Student: The target is a DUF86 domain-containing protein from Nitrobacteraceae: MRSDVSTVALSDIQHHIELAIAFSRGLTETEFKNDLRTVYAVTRCLEIISEASRRVSDDIKNRHSSIPWKQIAGSGNVYRHDYEDVAAQMIWETVHRALPALKAMVAEELARRDEQRPQ
The starting binder is a nanobody: QLQLQESGPGLVKPSETLSLTCTVSGGSVDSNRYLWSWIRQPPGKGLEWIGHIHNQWLSSYNPSLKNRVTISVDTSKNQFSLKLSSVTAADTAVYYCARIRLGKKDYDSRGQGTLVTVSS

The two are predicted to dock like this:
Amino acid sequence: MRSDVSTVALSDIQHHIELAIAFSRGLTETEFKNDLRTVYAVTRCLEIISEASRRVSDDIKNRHSSIPWKQIAGSGNVYRHDYEDVAAQMIWETVHRALPALKAMVAEELARRDEQRPQ
Amino acid sequence: QLQLQESGPGLVKPSETLSLTCTVSGGSVDSNRYLWSWIRQPPGKGLEWIGHIHNQWLSSYNPSLKNRVTISVDTSKNQFSLKLSSVTAADTAVYYCARIRLGKKDYDSRGQGTLVTVSS
Repeated sequence: MRSDVSTVALSDIQHHIELAIAFSRGLTETEFKNDLRTVYAVTRCLEIISEASRRVSDDIKNRHSSIPWKQIAGSGNVYRHDYEDVAAQMIWETVHRALPALKAMVAEELARRDEQRPQ
Repeated sequence: QLQLQESGPGLVKPSETLSLTCTVSGGSVDSNRYLWSWIRQPPGKGLEWIGHIHNQWLSSYNPSLKNRVTISVDTSKNQFSLKLSSVTAADTAVYYCARIRLGKKDYDSRGQGTLVTVSS
């Protein structure tokens, strides 16, 4: 049975987008920034998304050139710095303004691959 | 010797969009090491943070402005830009672009500033 690296990467991205949204659901931005446990959990989701995006194949990335793949892959550096107020604001904006487009793309690609899988 | 230079119209009519560009020389806006920021100083008041962007994907905006603000990056011109929609007289200020190195609290470089007046 063949494992597709891009399918695994897309599944990792999808799962962690769903977790990031779920963890932040129901919070205002102020509540999120003051909830350090939730900030850390969502940050970890974004780190995993960043790493997994590097394993997505170029043909998939070329089909979705509006997604800023290089910037996503490089974003892990933000999370290693201790300017916590700035980082928390950026994480909040990422979840609410950037992840929806990536989520839609990943869902589309996973649906394409599931339709093409041998049974 | 990083230099930041603001450019754009000095006069904007109420209800229109304020649009400014920061030209970066001596460094790259596509760096993963920095936040690219806009701040402003209304007449007789202190500095107000508008927002910042990291490499086109990660952004944060002042909550009092967030529905009206967009910050964007143009890597081909080594610039980043501010758009502030639906301006009023309260948006009259000196506008600055600035850079913060990740992990630091203070701007390590700031432009000279450009006055934008919102007036009929």
Where do they meet?

Tutor: On a mostly helical patch of the target. The binder's CDR2 loop dominates: W57 lies against target P68, I72, S75, T94, A98 and L99, while its neighbors reach target Q71, V78, V86, Q89, M90 and R97. Numbering is sequential along each chain, not an antibody scheme. All structures and binding changes here are computed predictions, not lab measurements.

Student: With that design as the reference, what does binder S to T at position 60 do?

Tutor: The calculation strongly disfavors it. S60 hydrogen-bonds to target Q89 and touches Q89 and M90. Threonine keeps the hydroxyl and adds a methyl, but the variant cannot be placed reliably, so the cause is unclear.

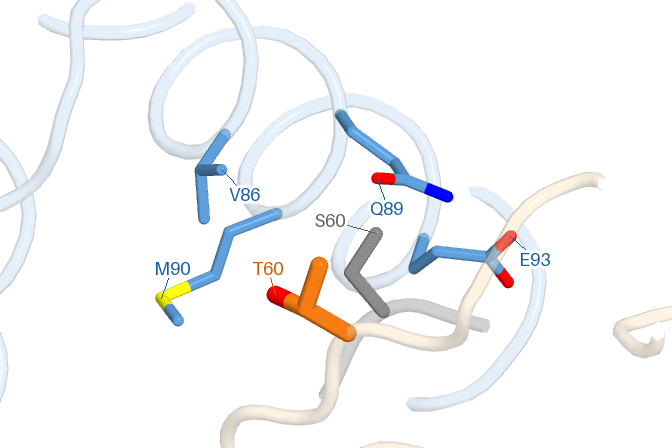
S to T at position 60, with the old side chain gray, the new one orange, and target V86, Q89, M90 and E93 blue. Here and below, any dashes link polar atoms that lie close in one sampled model; some don't hold up in repeat predictions, and the text doesn't count them.

Student: And S to F at position 60?

Tutor: Binding is much less likely, by the model, and no clear pose emerges. A large ring may not fit where serine meets target Q89 and M90.

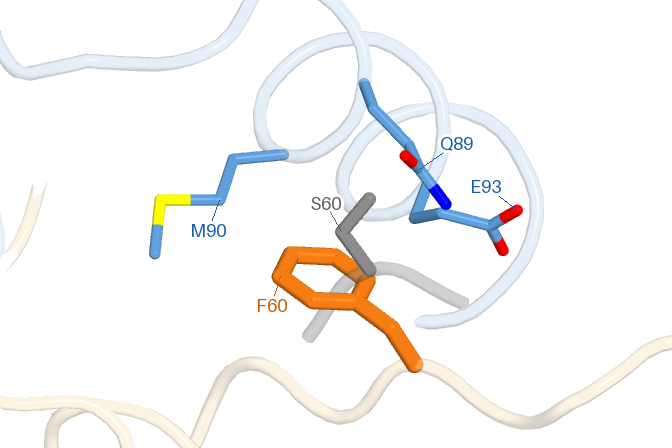
S to F at position 60, near target Q89, M90 and E93.

Student: What about L to F at position 35, in CDR1?

Tutor: It is predicted to destabilize the complex greatly. L35 rests on target M90, while the new contacts are uncertain. Both side chains are hydrophobic, so shape may matter here.

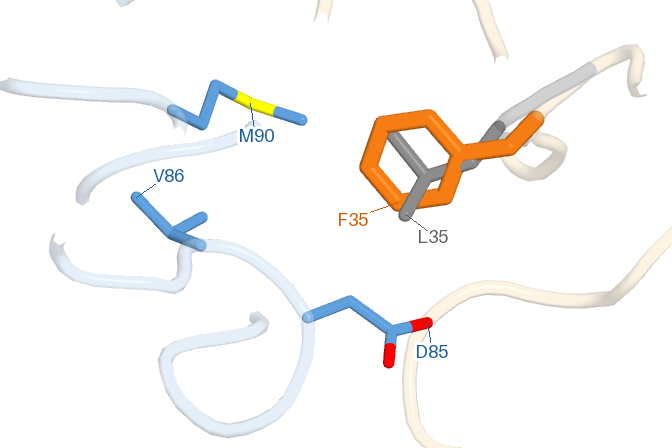
L to F at position 35, near target D85, V86 and M90.

Student: How does K to R at position 105, in CDR3, fare?

Tutor: The calculation heavily disfavors it. K105 has no lasting target contact and arginine keeps its charge, so the contacts do not explain why the pose becomes unreliable.

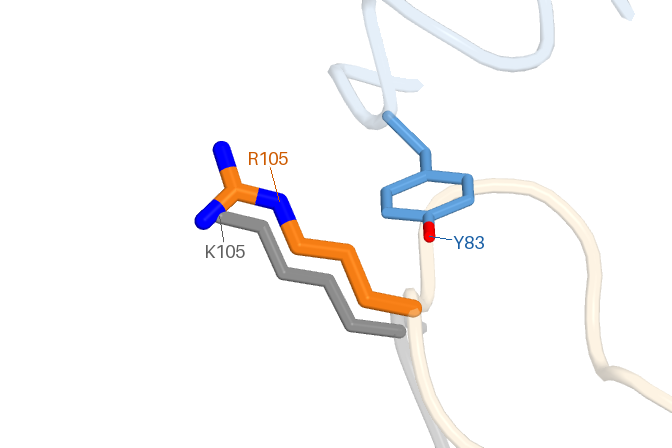
K to R at position 105, overlaid on the reference pose, with target Y83.

Student: And S to P at position 59?

Tutor: By the model, it is far less likely to bind. S59 hydrogen-bonds to target R97. Proline removes the hydroxyl and constrains the backbone, either of which could account for the unsettled placement.

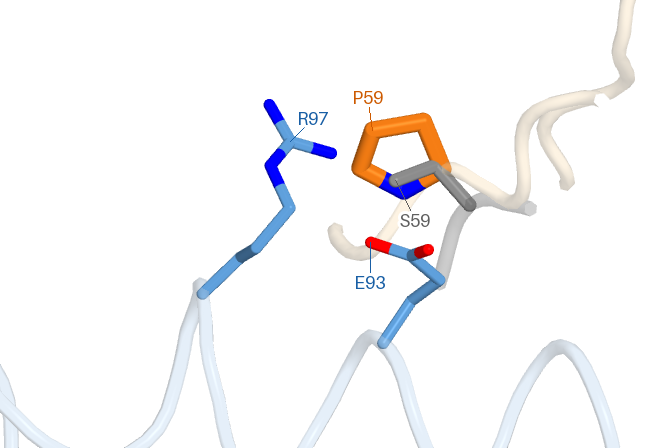
S to P at position 59, overlaid on the reference pose, with target E93 and R97.

Student: What happens with Y to D at position 61?

Tutor: The calculation disfavors it. Y61 lies against target R97. Aspartate could in principle pair with arginine, but no dependable arrangement appears, suggesting that the ring's broad surface is more useful.

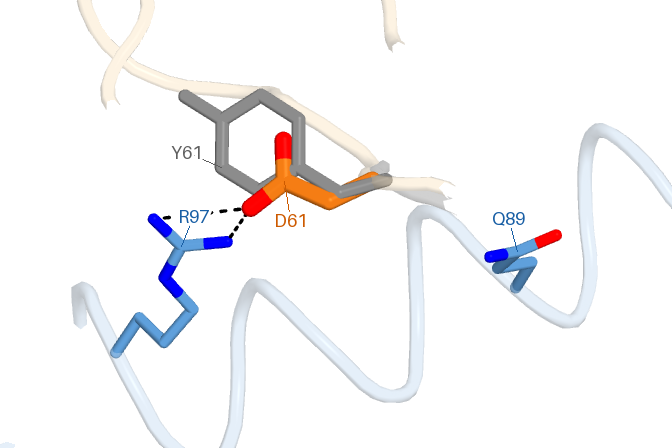
Y to D at position 61, near target Q89 and R97.

Student: Suppose a step combines S to T at position 59 with K to R at position 105?

Tutor: A large destabilization is predicted. The bond from S59 to target R97 gives way to an uncertain interface. The arginine edit is already disfavored alone, so threonine cannot be judged separately.

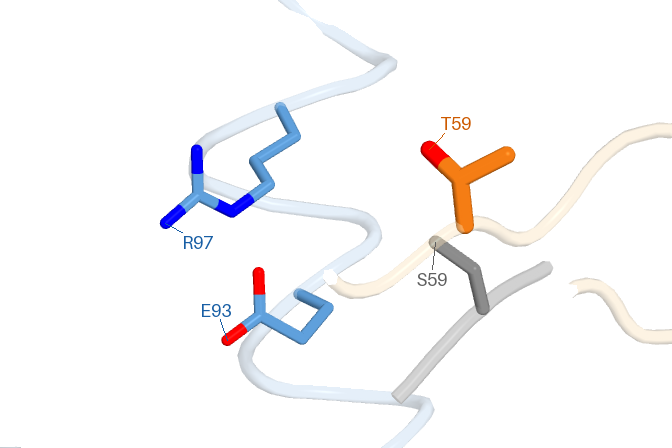
S to T at position 59, near target E93 and R97.

Student: What of L to P at position 58 with S to Q at position 60?

Tutor: The pair is less likely to bind, by the model, and has no trustworthy pose. L58 covers target S75, V78, M90 and T94, and S60 bonds to target Q89. Proline might distort the loop, or glutamine might crowd it.

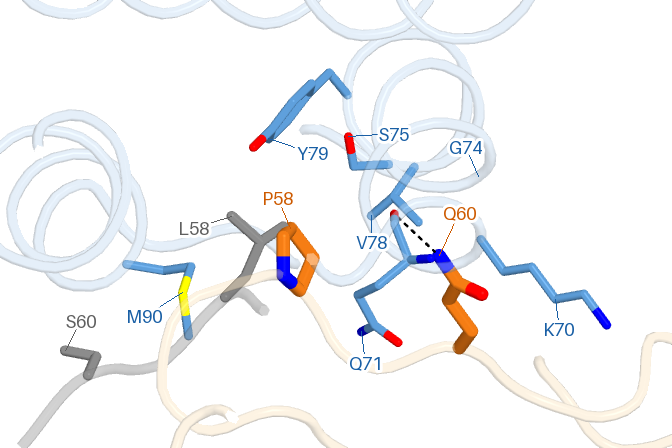
L to P at position 58 and S to Q at position 60, with target residues including S75, V78, Y79 and M90.

Student: And H to N at position 54 with S to D at position 59?

Tutor: This step is strongly disfavored by the calculation. H54 touches target V78 and S59 bonds to target R97, but their replacements cannot be located with confidence. Either reduced packing or the added charge could be responsible.

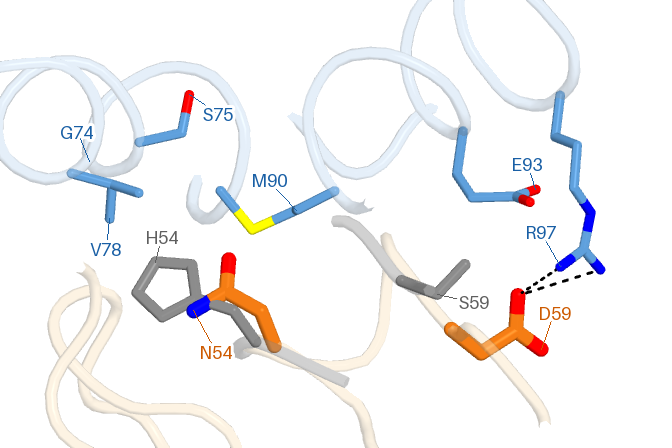
H to N at position 54 and S to D at position 59, with target residues including V78, E93 and R97.

Student: How about L to F at position 58 with K to R at position 104?

Tutor: The model makes binding far less likely and leaves the geometry unresolved. A ring may be too bulky for leucine's place by target V78 and M90. K104 has no stable target contact, but its edit may still contribute.

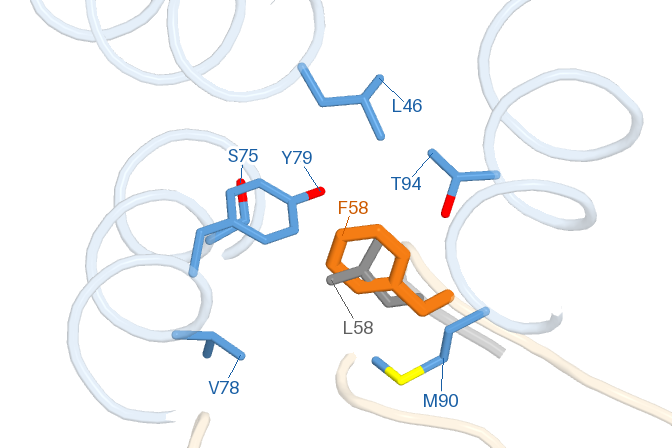
L to F at position 58, with target residues including V78, Y79, M90 and T94.

Student: What does L to A at position 58 do alone?

Tutor: It is predicted to destabilize the complex, with no well-defined pose. Alanine is probably too short to span target S75, V78, M90 and T94 as leucine does.

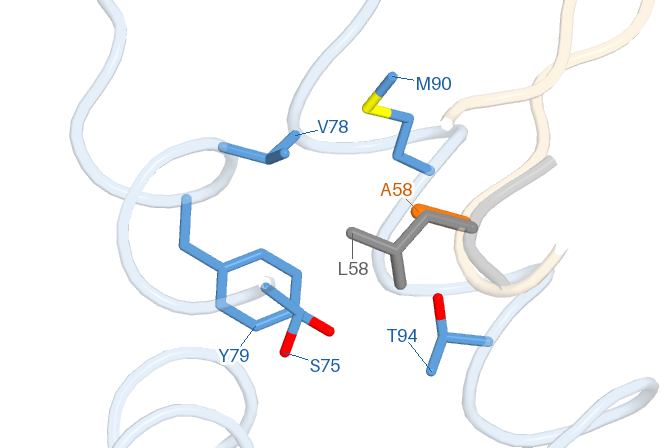
L to A at position 58, near target S75, V78, Y79, M90 and T94.

Student: And N to F at position 32 with Y to R at position 61?

Tutor: The calculation disfavors them by a wide margin. N32 only grazes target G74 and N77, and Y61 leans on target R97. Arginine might repel R97, but without a reliable structure or separate edits, that is conjecture.

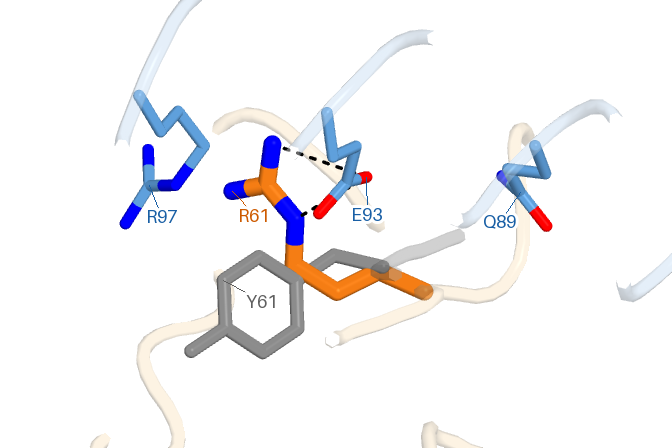
Y to R at position 61, near target Q89, E93 and R97.

Student: What about Q to S at position 56 with L to N at position 58?

Tutor: Binding is less likely, by the model, so the starting design remains the reference. Q56 touches target Q71 and L58 covers target V78 and M90, while the new contacts are undetermined. Polar asparagine may suit that hydrophobic patch poorly, though shortening Q56 could also matter.

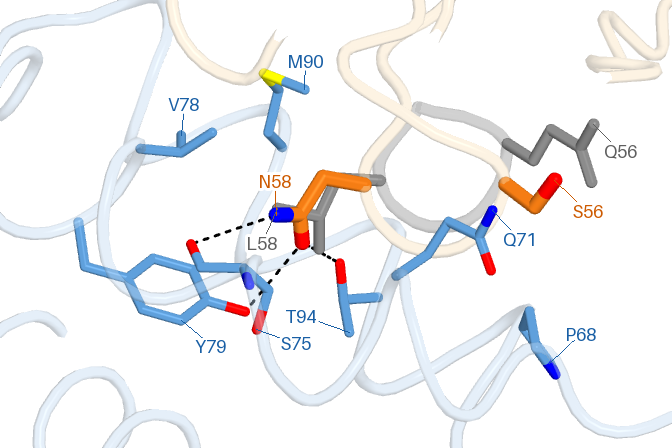
Q to S at position 56 and L to N at position 58, with target residues including P68, Q71, V78 and M90.

Student: And R to D at position 33?

Tutor: The calculation favors it, and it becomes the reference. R33 has no persistent target contact, whereas D33 hydrogen-bonds to target N77, whose amide can donate to a carboxylate. The binder's N32 backbone also bonds to N77, and W57 gains packing with target Q71 and a hydrogen bond to target Y79. Binder H52, Q56 and L58 lose contact with target M90, Q71 and T94, respectively. The benefit may therefore come from the whole interface resettling.

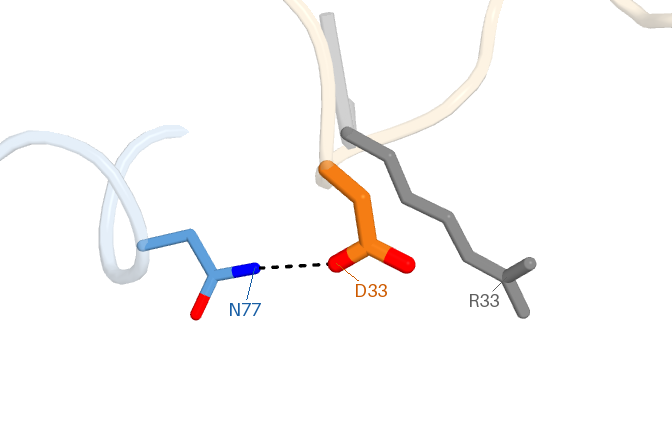
R to D at position 33, near target N77.

Student: On this reference, what does L to F at position 35 do?

Tutor: Again it is predicted to destabilize the complex severely. L35 now touches target V86 and M90, while the variant finds no convincing fit. Leucine's shape seems preferred in both backgrounds.

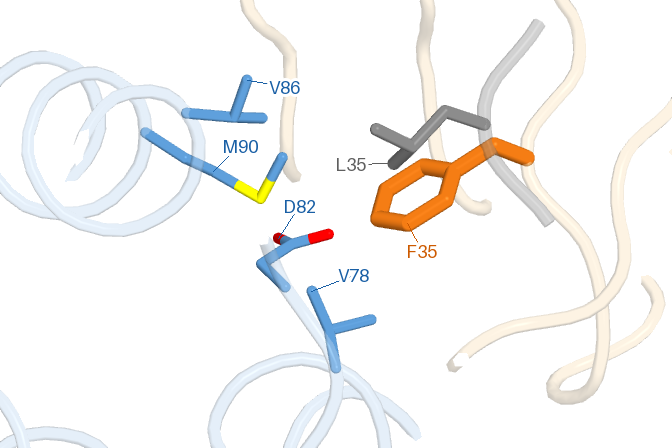
L to F at position 35, near target V78, D82, V86 and M90.

Student: And H to Y at position 54 with S to T at position 60?

Tutor: The pair is strongly favored by the calculation and is carried forward. Like the residues they replace, Y54 touches target V78, and T60 touches target Q89 and M90. Hydrogen bonds from binder D33 to target N77 and from binder N55 to the target's Q71 backbone disappear. The larger ring and extra methyl may pack more fully, but the contacts alone do not explain the gain. Threonine is strongly disfavored in the starting design, so context appears to matter, and neither edit can take sole credit.

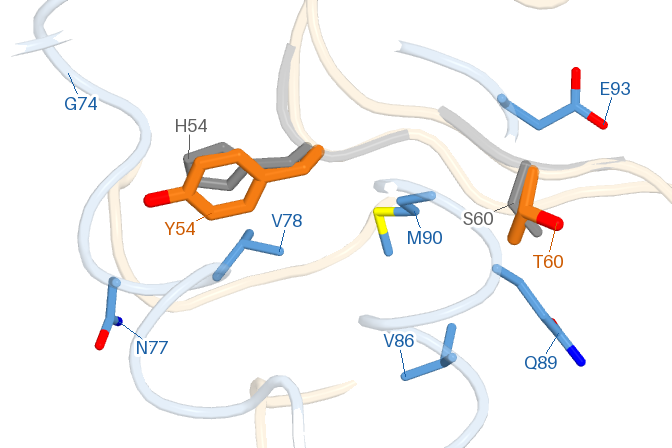
H to Y at position 54 and S to T at position 60, with target residues including N77, V78, Q89 and M90.

Student: Which design comes out best overall?

Tutor: The one with R to D at position 33, H to Y at position 54 and S to T at position 60. By the model, it is far more likely to bind than the start, and its interface is confidently placed.
Its sequence is: QLQLQESGPGLVKPSETLSLTCTVSGGSVDSNDYLWSWIRQPPGKGLEWIGHIYNQWLSTYNPSLKNRVTISVDTSKNQFSLKLSSVTAADTAVYYCARIRLGKKDYDSRGQGTLVTVSS

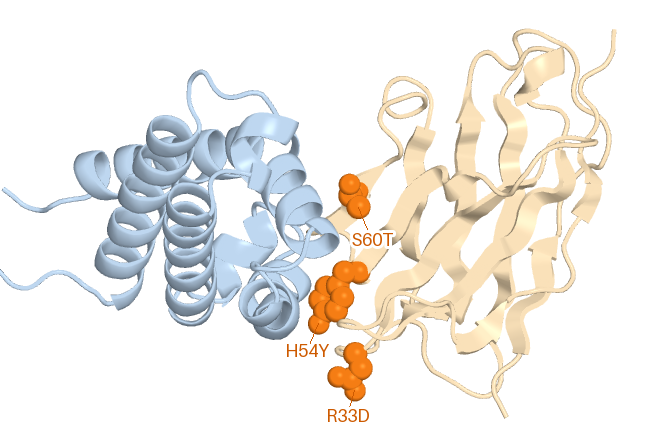
The final complex, with the target pale blue, the binder pale orange, and side chains that differ from the start as orange spheres.

Student: So what does this target want from a binder?

Tutor: The predictions favor a hydrophobic core built on CDR2. Binder W57, never edited, lies against target Q71, I72, T94, A98 and L99 and hydrogen-bonds to Y79. Binder L58 covers target S75, V78, Y79 and M90. Around them, binder L35 meets target V86 and M90, and binder L102 meets target N77, V78 and H81.

Polar contacts ring that core. Binder D30 and K66 form salt bridges with target K70 and E93, respectively, while binder N55 bonds to target S75 and the N32 backbone to target N77. The calculation favors aspartate at binder position 33, although its own hydrogen bond does not persist, and in that background it favors aromatic Y54 together with small T60.

In the binder, the predictions argue for keeping leucine at 35 and 58, and against phenylalanine at 35 or 60, alanine at 58, proline at 59 and aspartate at 61. Even arginine for lysine at 105 is disfavored, so a mild edit outside the steady contacts is not automatically safe.